# A helical minibinder against a Parcubacteria recombinase domain-containing protein

Target sequence: MYKKPKNDDKYQWTNHVVGKMLYYRISESLVKRVVRFPKRTETGVAPDTIACMQSTGSKNRPSEVWTMYQSIGEKKKKIISAWRYPGVSKVGEPIPIPEEILNELTEL

Starting binder sequence: QSYEEELQEFFNRVKSAEGKEKPEKYQKEYEDLRRYFEEQIKKIDPDEAEELRDLIKLLDDFMEEVLSQ

Folding the sequences together gives this model.
């Protein structure tokens, strides 16, 4: 069972991302790993956000895990969203963000 | 060579070997790296030690995930 992450001096967790973490089965530790050790970092789709990813899956079934966050001051990151992409996204193309996440982010 | 860089290199080595080698082959490296971080915690100031404890938690969680596959 995934535990709800607690806010602290380094991470703030939105209600949206908690829901996505449950839906996509993305643990708090995995989010932190992606944010601290990204394979690739892109401009996020919301203002002042950064999207970062790590490769997941296998050679036969490659996939990615993505996290989008906003920096708050020098030390803290507000984790906005997270999702899985069942494939290999290309550098230079728009990030593979699900339409439902885009719609939910614009509701703010 | 920061603690974060050492941890990232370890993660990269394990991920590169997925499907080629059994995860148990990295158990010794994990134990050595973990022991090294624990020893450094004793020598550094409390704020830096707290950062390193966070890295140890990420290391432990990663290994648990890898070994449970």
């Amino acid at each position: 069972m995934y535990k709800k992450p607690k806010n602290d001096d380094k991470y703030q967790w939105t209600n949206h991302v908690v829901g996505k973490m449950l839906y996509y089965r993305i643990s708090e530790s995995l989010v932190k790993r992606v944010v601290r050790f990204p394979k690739r970092t892109e401009t996020g789709v919301a203002p002042d956000t950064i999207a970062c990813m790590q490769s997941t899956g296998s050679k036969n079934r490659p996939s990615e895990v993505w996290t989008m966050y906003q920096s708050i001051g020098e030390k803290k990151k507000k984790i906005i969203s997270a999702w899985r992409y069942p494939g290999v996204s290309k550098v230079g193309e728009p990030i593979p963000i699900p339409e439902e996440i885009l719609n939910e982010l614009t509701e703010l | 060579q920061s603690y974060e860089e050492e941890l990232q290199e370890f993660f990269n080595r394990v991920k590169s070997a997925e499907g080629k080698e059994k995860p148990e082959k990295y158990q010794k490296e994990y134990e050595d790296l973990r022991r090294y971080f624990e020893e450094q915690i004793k020598k550094i100031d409390p704020d830096e030690a707290e950062e390193l404890r966070d890295l140890i938690k990420l290391l432990d969680d990663f290994m648990e995930e890898v070994l449970s596959q």

The target is a recombinase domain-containing protein from the Parcubacteria group, possibly just one domain of it. The site centres on the target's helical residues Ser29, Lys32, Arg33 and Arg36, with Lys10 and Phe37 in loops and Tyr11 on a strand. The 69-residue binder meets it with helices 1 and 3. All structures and outcomes here are computed predictions, with no binding measured in the laboratory.

Each variant carries a single replacement and is compared with the running best, initially the starting design.

## Around the target's Phe37 and Arg36

The first variant is Leu7Trp, in binder helix 1, where the leucine rests against the target's Phe37. It is inferior by the score, and Leu7 stays. The model cannot place this variant reliably on the target. A plausible reading is that the indole is too bulky for the space beside Phe37.

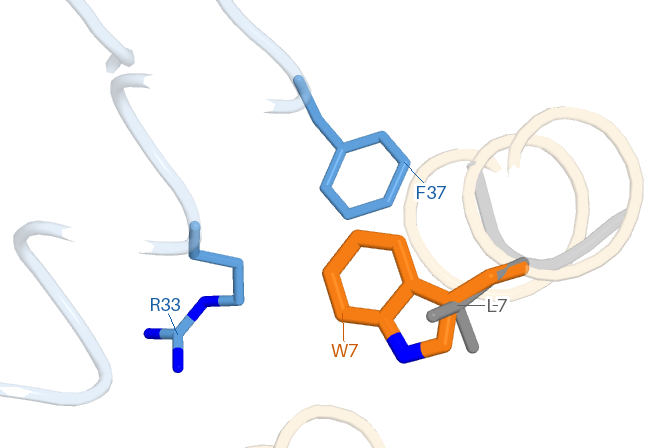
Leu7Trp laid onto the earlier design's pose near target Arg33 and Phe37, with the old side chain gray, the new one orange and target residues blue. These views use one predicted model apiece and draw its polar contacts as dashes; the text follows the consensus of the predictions, so the two can differ.

Glu51Asp shortens an acidic side chain in helix 3 that forms salt bridges with the target's Lys10 and Arg36. Predicted affinity rises, and this becomes the running best. Asp51 keeps both bridges, while binder Lys15 gains a hydrogen bond to target Gln54. The shorter side chain may hold the same charge in place with less flexibility to lose on binding.

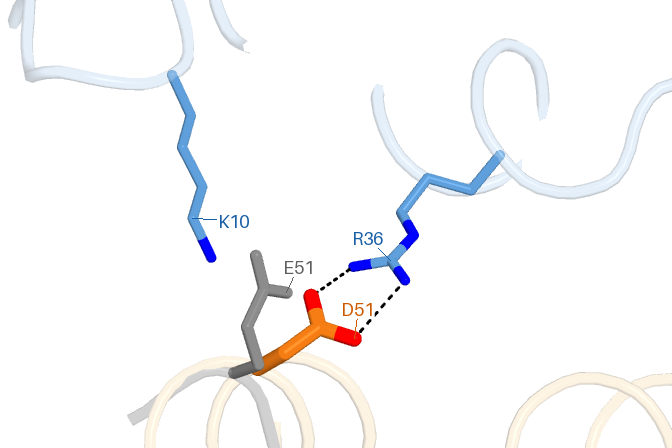
Glu51Asp with target Lys10 and Arg36.

## Along the target's Arg33 and residues 54 to 57

Lys15Gln changes the helix 1 lysine that hydrogen-bonds to target Gln54 and to the backbone of target Ser55. The score is essentially unchanged, so Lys15 is retained. The glutamine only grazes Ser55, which suggests that those hydrogen bonds contribute little, perhaps because water can satisfy the same groups.

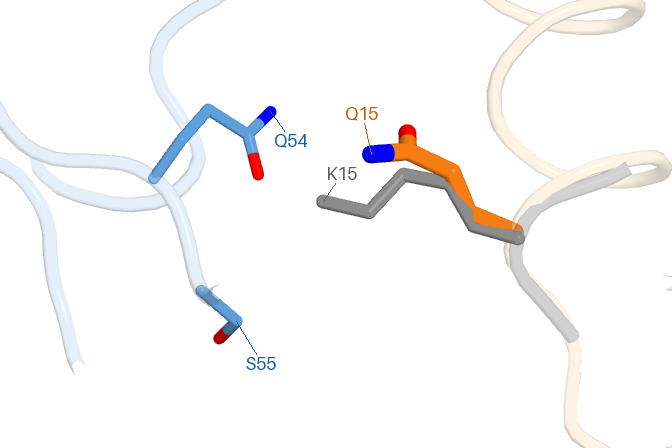
Lys15Gln with target Gln54 and Ser55.

Phe62Trp enlarges a helix 3 ring that lies against the target's Arg33. The replacement is expected to hurt and is dropped. Tryptophan still contacts Arg33, but binder Leu58 no longer does. Aromatic rings generally pair well with arginine, yet this larger one may disturb the neighbouring packing.

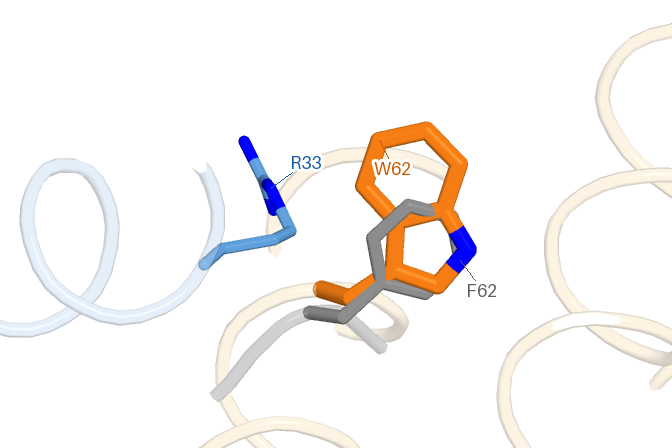
Phe62Trp with target Arg33.

In a binder loop, Glu18Tyr replaces a residue that only brushes the target's Gly57. Predicted affinity falls, and Glu18 remains. The variant has no dependable binding pose, and so faint an original contact does not explain the loss.

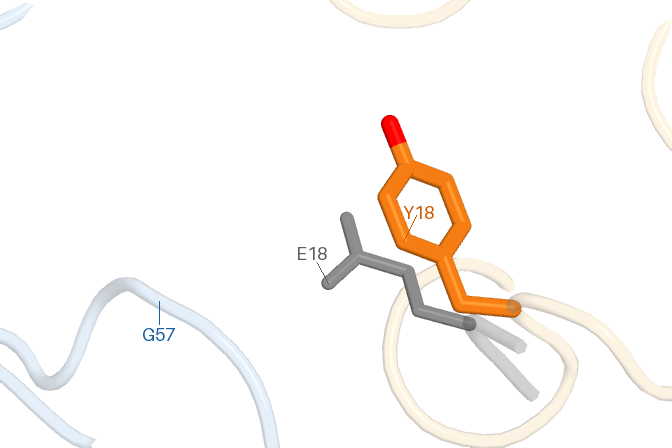
Glu18Tyr with target Gly57.

## The target's Arg33, Arg36 and Phe37

Leu55Lys puts a positive charge in helix 3 where the leucine nestles against the target's Arg36 and Phe37. The variant is far inferior by the score and is set aside. Its placement is uncertain. The likely cost is a charged group in a spot suited to a nonpolar side chain.

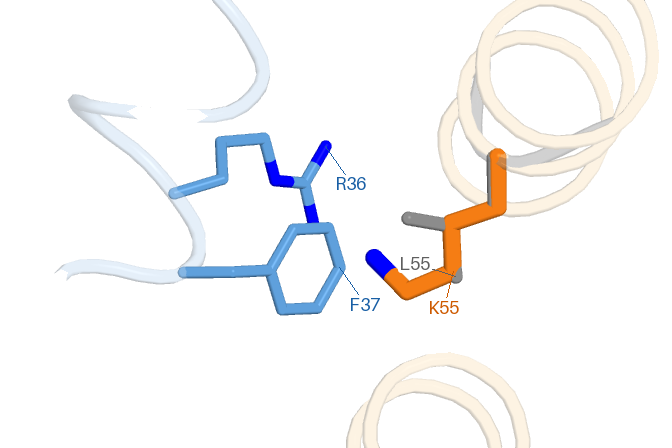
Leu55Lys laid onto the earlier design's pose, with target Arg36 and Phe37.

Phe11Tyr adds a hydroxyl to the helix 1 ring that sits against target Arg33 and Phe37. Predicted affinity falls sharply, so the binder keeps Phe11. No trustworthy complex emerges. The hydroxyl may lack room, or be shielded from water without finding a hydrogen-bonding partner.

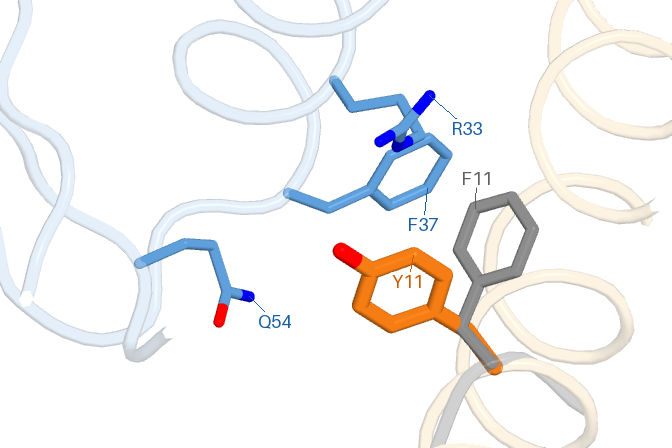
Phe11Tyr laid onto the earlier design's pose, with target Arg33, Phe37 and Gln54.

Glu65Gln swaps an acid for an amide in helix 3, where the glutamate forms a salt bridge with target Arg33. This is expected to hurt greatly and is not adopted. The model no longer settles on a pose. Since the two side chains are nearly the same shape, the lost charge is the probable cause.

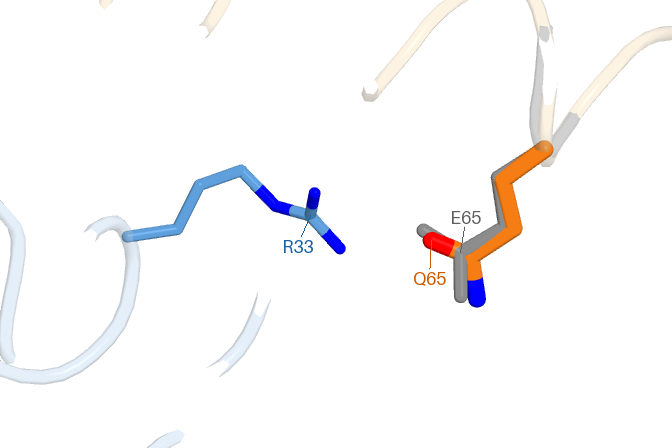
Glu65Gln laid onto the earlier design's pose, with target Arg33.

Glu4Arg reverses the charge of a helix 1 residue that is salt-bridged to the target's Arg36. By the score it is much inferior, and Glu4 stays. The bound arrangement becomes unreliable, as might be expected when an attraction to Arg36 turns into repulsion.

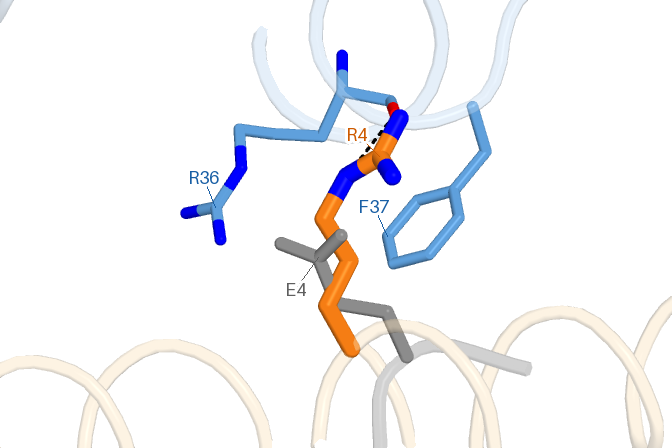
Glu4Arg with target Arg36 and Phe37.

Further along helix 1, Gln8Ile replaces a glutamine that leans on target Phe37. Predicted affinity drops steeply, and the replacement is discarded. There is no reliable pose to inspect. Isoleucine branches right next to the backbone and may fit worse than the flexible glutamine, although the contacts do not establish this.

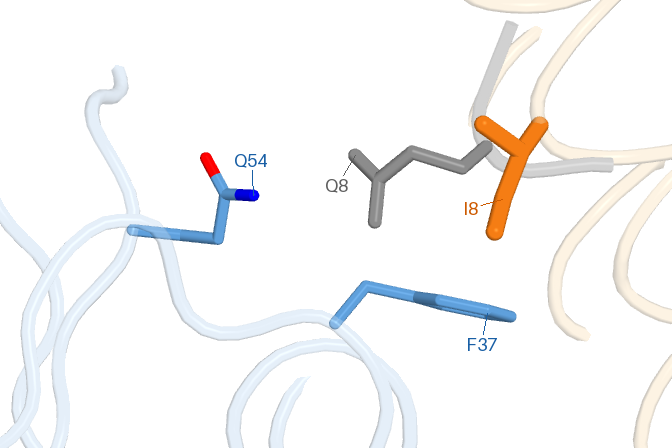
Gln8Ile with target Phe37 and Gln54.

## Helix 3 and the target's basic side chains

Asp54Glu lengthens the binder acid that pairs with target Lys10. The variant is superior by the score and becomes the running best, now carrying Asp51 + Glu54. Glu54 keeps the Lys10 bridge, adds bridges to target Lys32 and Arg36, and both hydrogen-bonds to and lies against target Tyr11. Elsewhere, binder Leu58 gains contact with target Ser29 and loses it with Arg33, and binder Lys15 gives up its bond to target Gln54. The extra methylene apparently carries the carboxylate into the middle of the basic cluster.

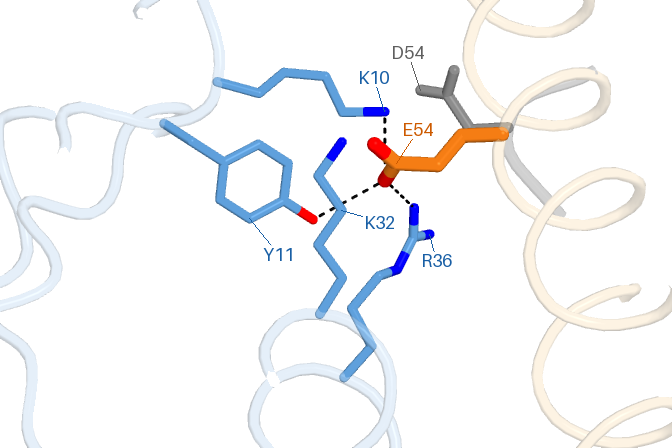
Asp54Glu with target Lys10, Tyr11, Lys32 and Arg36.

Leu55Glu places an acid where the binder's leucine contacts target Arg36 and Phe37. It is expected to hurt badly, and Leu55 is kept. The model is unsure where this variant sits. With both lysine and glutamate faring poorly, the position seems to need nonpolar packing, even with an arginine beside it.

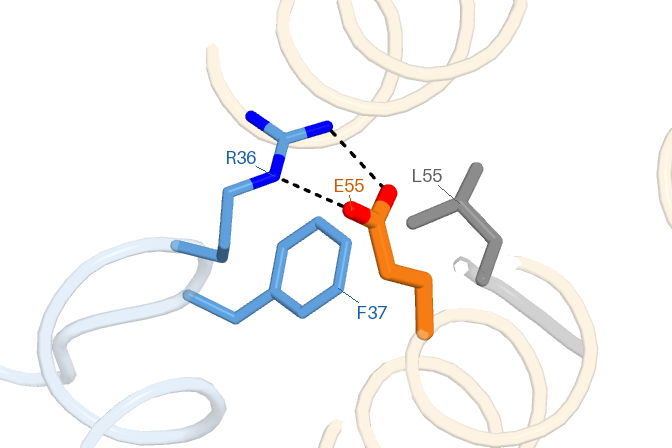
Leu55Glu with target Arg36 and Phe37.

Asp51Glu restores the starting residue at the binder position bridging target Lys10 and Arg36, this time alongside Glu54. Predicted affinity falls a long way, so Asp51 stays. The pose is now uncertain, although Glu51 made both bridges in the starting design. Two long acids reaching for the same partners may crowd and repel each other.

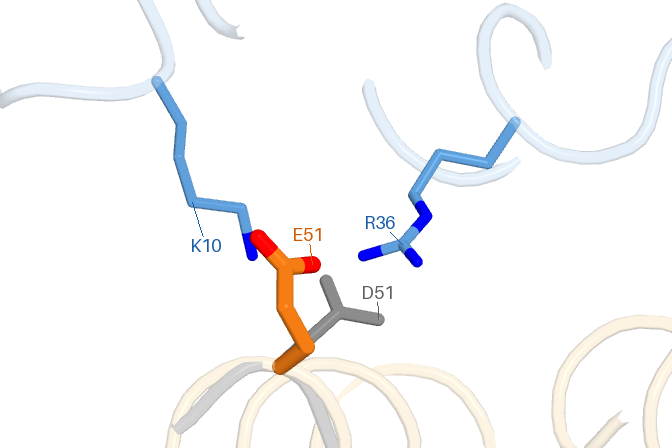
Asp51Glu laid onto the earlier design's pose, with target Lys10 and Arg36.

Glu65Thr puts a short, neutral side chain in place of the binder glutamate paired with target Arg33. The score marks it as far inferior, and it is not carried forward. No credible docking results. As with glutamine, the salt bridge is impossible, and threonine is also less favourable in a helix.

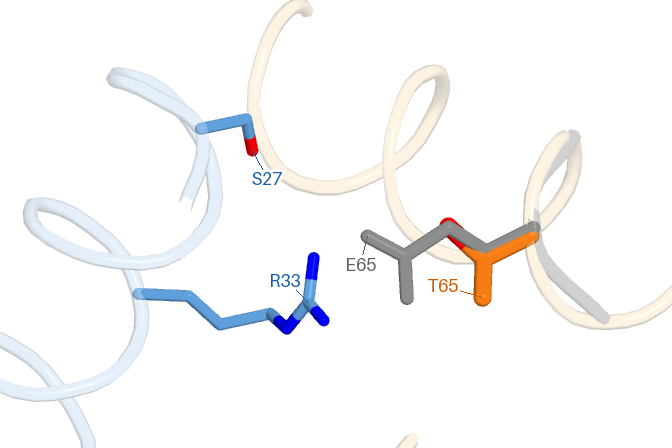
Glu65Thr laid onto the earlier design's pose, with target Ser27 and Arg33.

Leu58Ile shifts the branch point of a helix 3 side chain that currently touches target Ser29 and Lys32. Predicted affinity rises greatly, making Asp51 + Glu54 + Ile58 the running best. Ile58 lies against target Lys32, Arg33 and Phe37. Binder Glu54 now also rests on Lys32, the backbone of binder Lys57 hydrogen-bonds to target Ser29, and binder Gln69 bonds to the backbone of target Gly57. Leucine and isoleucine are equal in size, so shape is the likely reason: the new side chain seems to seat the helix more snugly against Phe37 and the hydrocarbon stems of the basic residues.

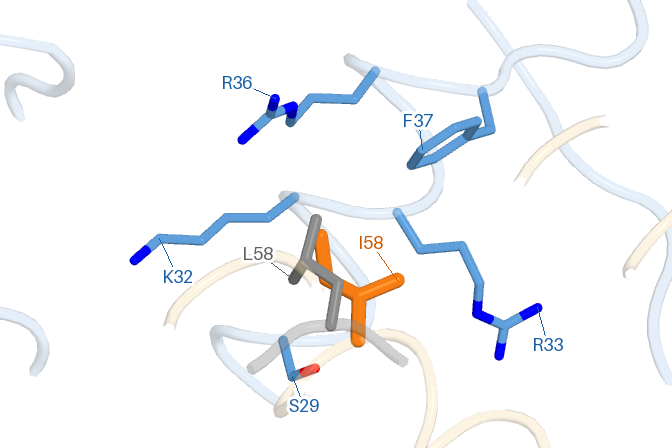
Leu58Ile with target Ser29, Lys32, Arg33, Arg36 and Phe37.

## Binder helices 2 and 1

Lys43Ile alters a helix 2 residue that has no persistent contact with the target. The replacement is expected to hurt severely, and Lys43 remains. The complex cannot be modelled with confidence. Interface contacts offer no explanation, though an effect on the binder's own fold is possible.

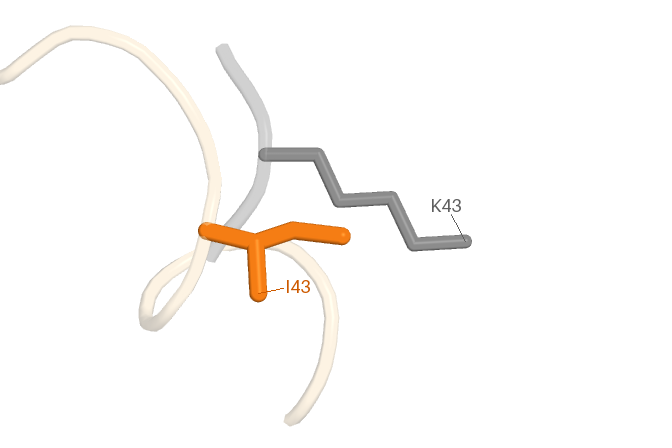
Lys43Ile, with no target residue close enough to be drawn.

Phe11Met exchanges the binder ring lying against target Arg33 and Phe37 for a flexible, nonpolar chain. Predicted affinity holds about level, and the running best keeps Phe11. Methionine maintains the Phe37 contact but not the one with Arg33. An aromatic ring therefore appears dispensable here, provided the side chain still fits against Phe37.

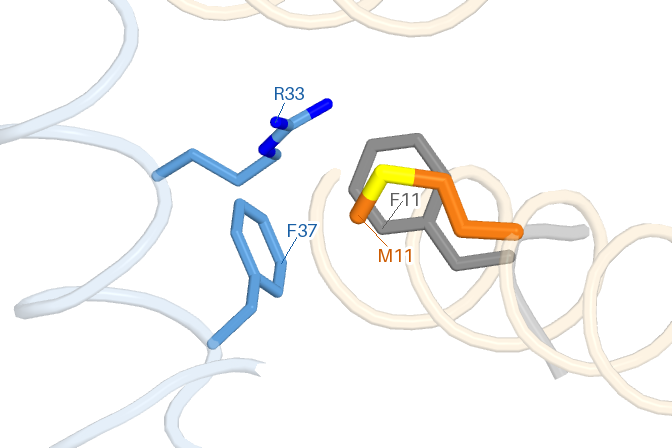
Phe11Met with target Arg33 and Phe37.

Phe11Leu puts a branched aliphatic side chain in place of the same ring beside target Arg33 and Phe37. This variant is far inferior by the score and is left behind. Its binding pose is unresolved. Taken with tyrosine and methionine, the result suggests that shape matters as well as hydrophobicity: leucine may lack the reach or flexibility to fill the space.

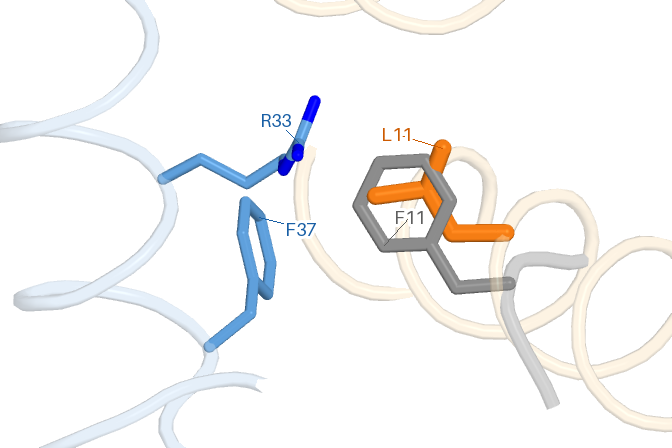
Phe11Leu with target Arg33 and Phe37.

## What this target wants from a binder

The best design overall is Glu51Asp + Asp54Glu + Leu58Ile. It is far superior to the starting design by the score, and its interface is predicted with confidence.

Final binder sequence: QSYEEELQEFFNRVKSAEGKEKPEKYQKEYEDLRRYFEEQIKKIDPDEAEDLRELIKILDDFMEEVLSQ

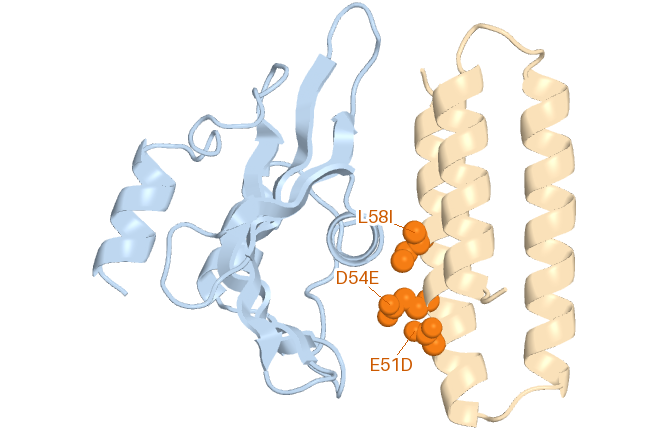
The whole final complex, with the target pale blue, the binder pale orange and the side chains that differ from the start as orange spheres.

The predictions favor a closely fitted, mostly nonpolar patch around the target's Phe37 and Arg33, formed by binder Leu7, Gln8, Phe11, Leu55, Ile58 and Phe62. Isoleucine is strongly preferred to leucine at 58, and position 11 accepts phenylalanine or methionine.

Around that patch, they favor acids matched in length to the target's basic residues. Binder Glu4 pairs with Arg36, and Glu65 with Arg33. A short Asp51 bridges Lys10 and Arg36, while a longer Glu54 reaches Lys10, Lys32, Arg36 and Tyr11. Binder Asp61 and the Lys57 backbone hydrogen-bond to target Ser29, and binder Gln69 to the backbone of target Gly57, though no variant tests these positions. The hydrogen bonds of binder Lys15 appear to matter little.

Within the patch, the predictions argue against tryptophan at binder positions 7 or 62, isoleucine at 8, tyrosine or leucine at 11, and a charge of either sign at 55. They also disfavor reversing the charge at 4, neutralizing 65, and placing glutamates at both 51 and 54. Tyrosine at 18 and isoleucine at 43 are best avoided too, a reminder that positions with little or no target contact can still lower predicted affinity.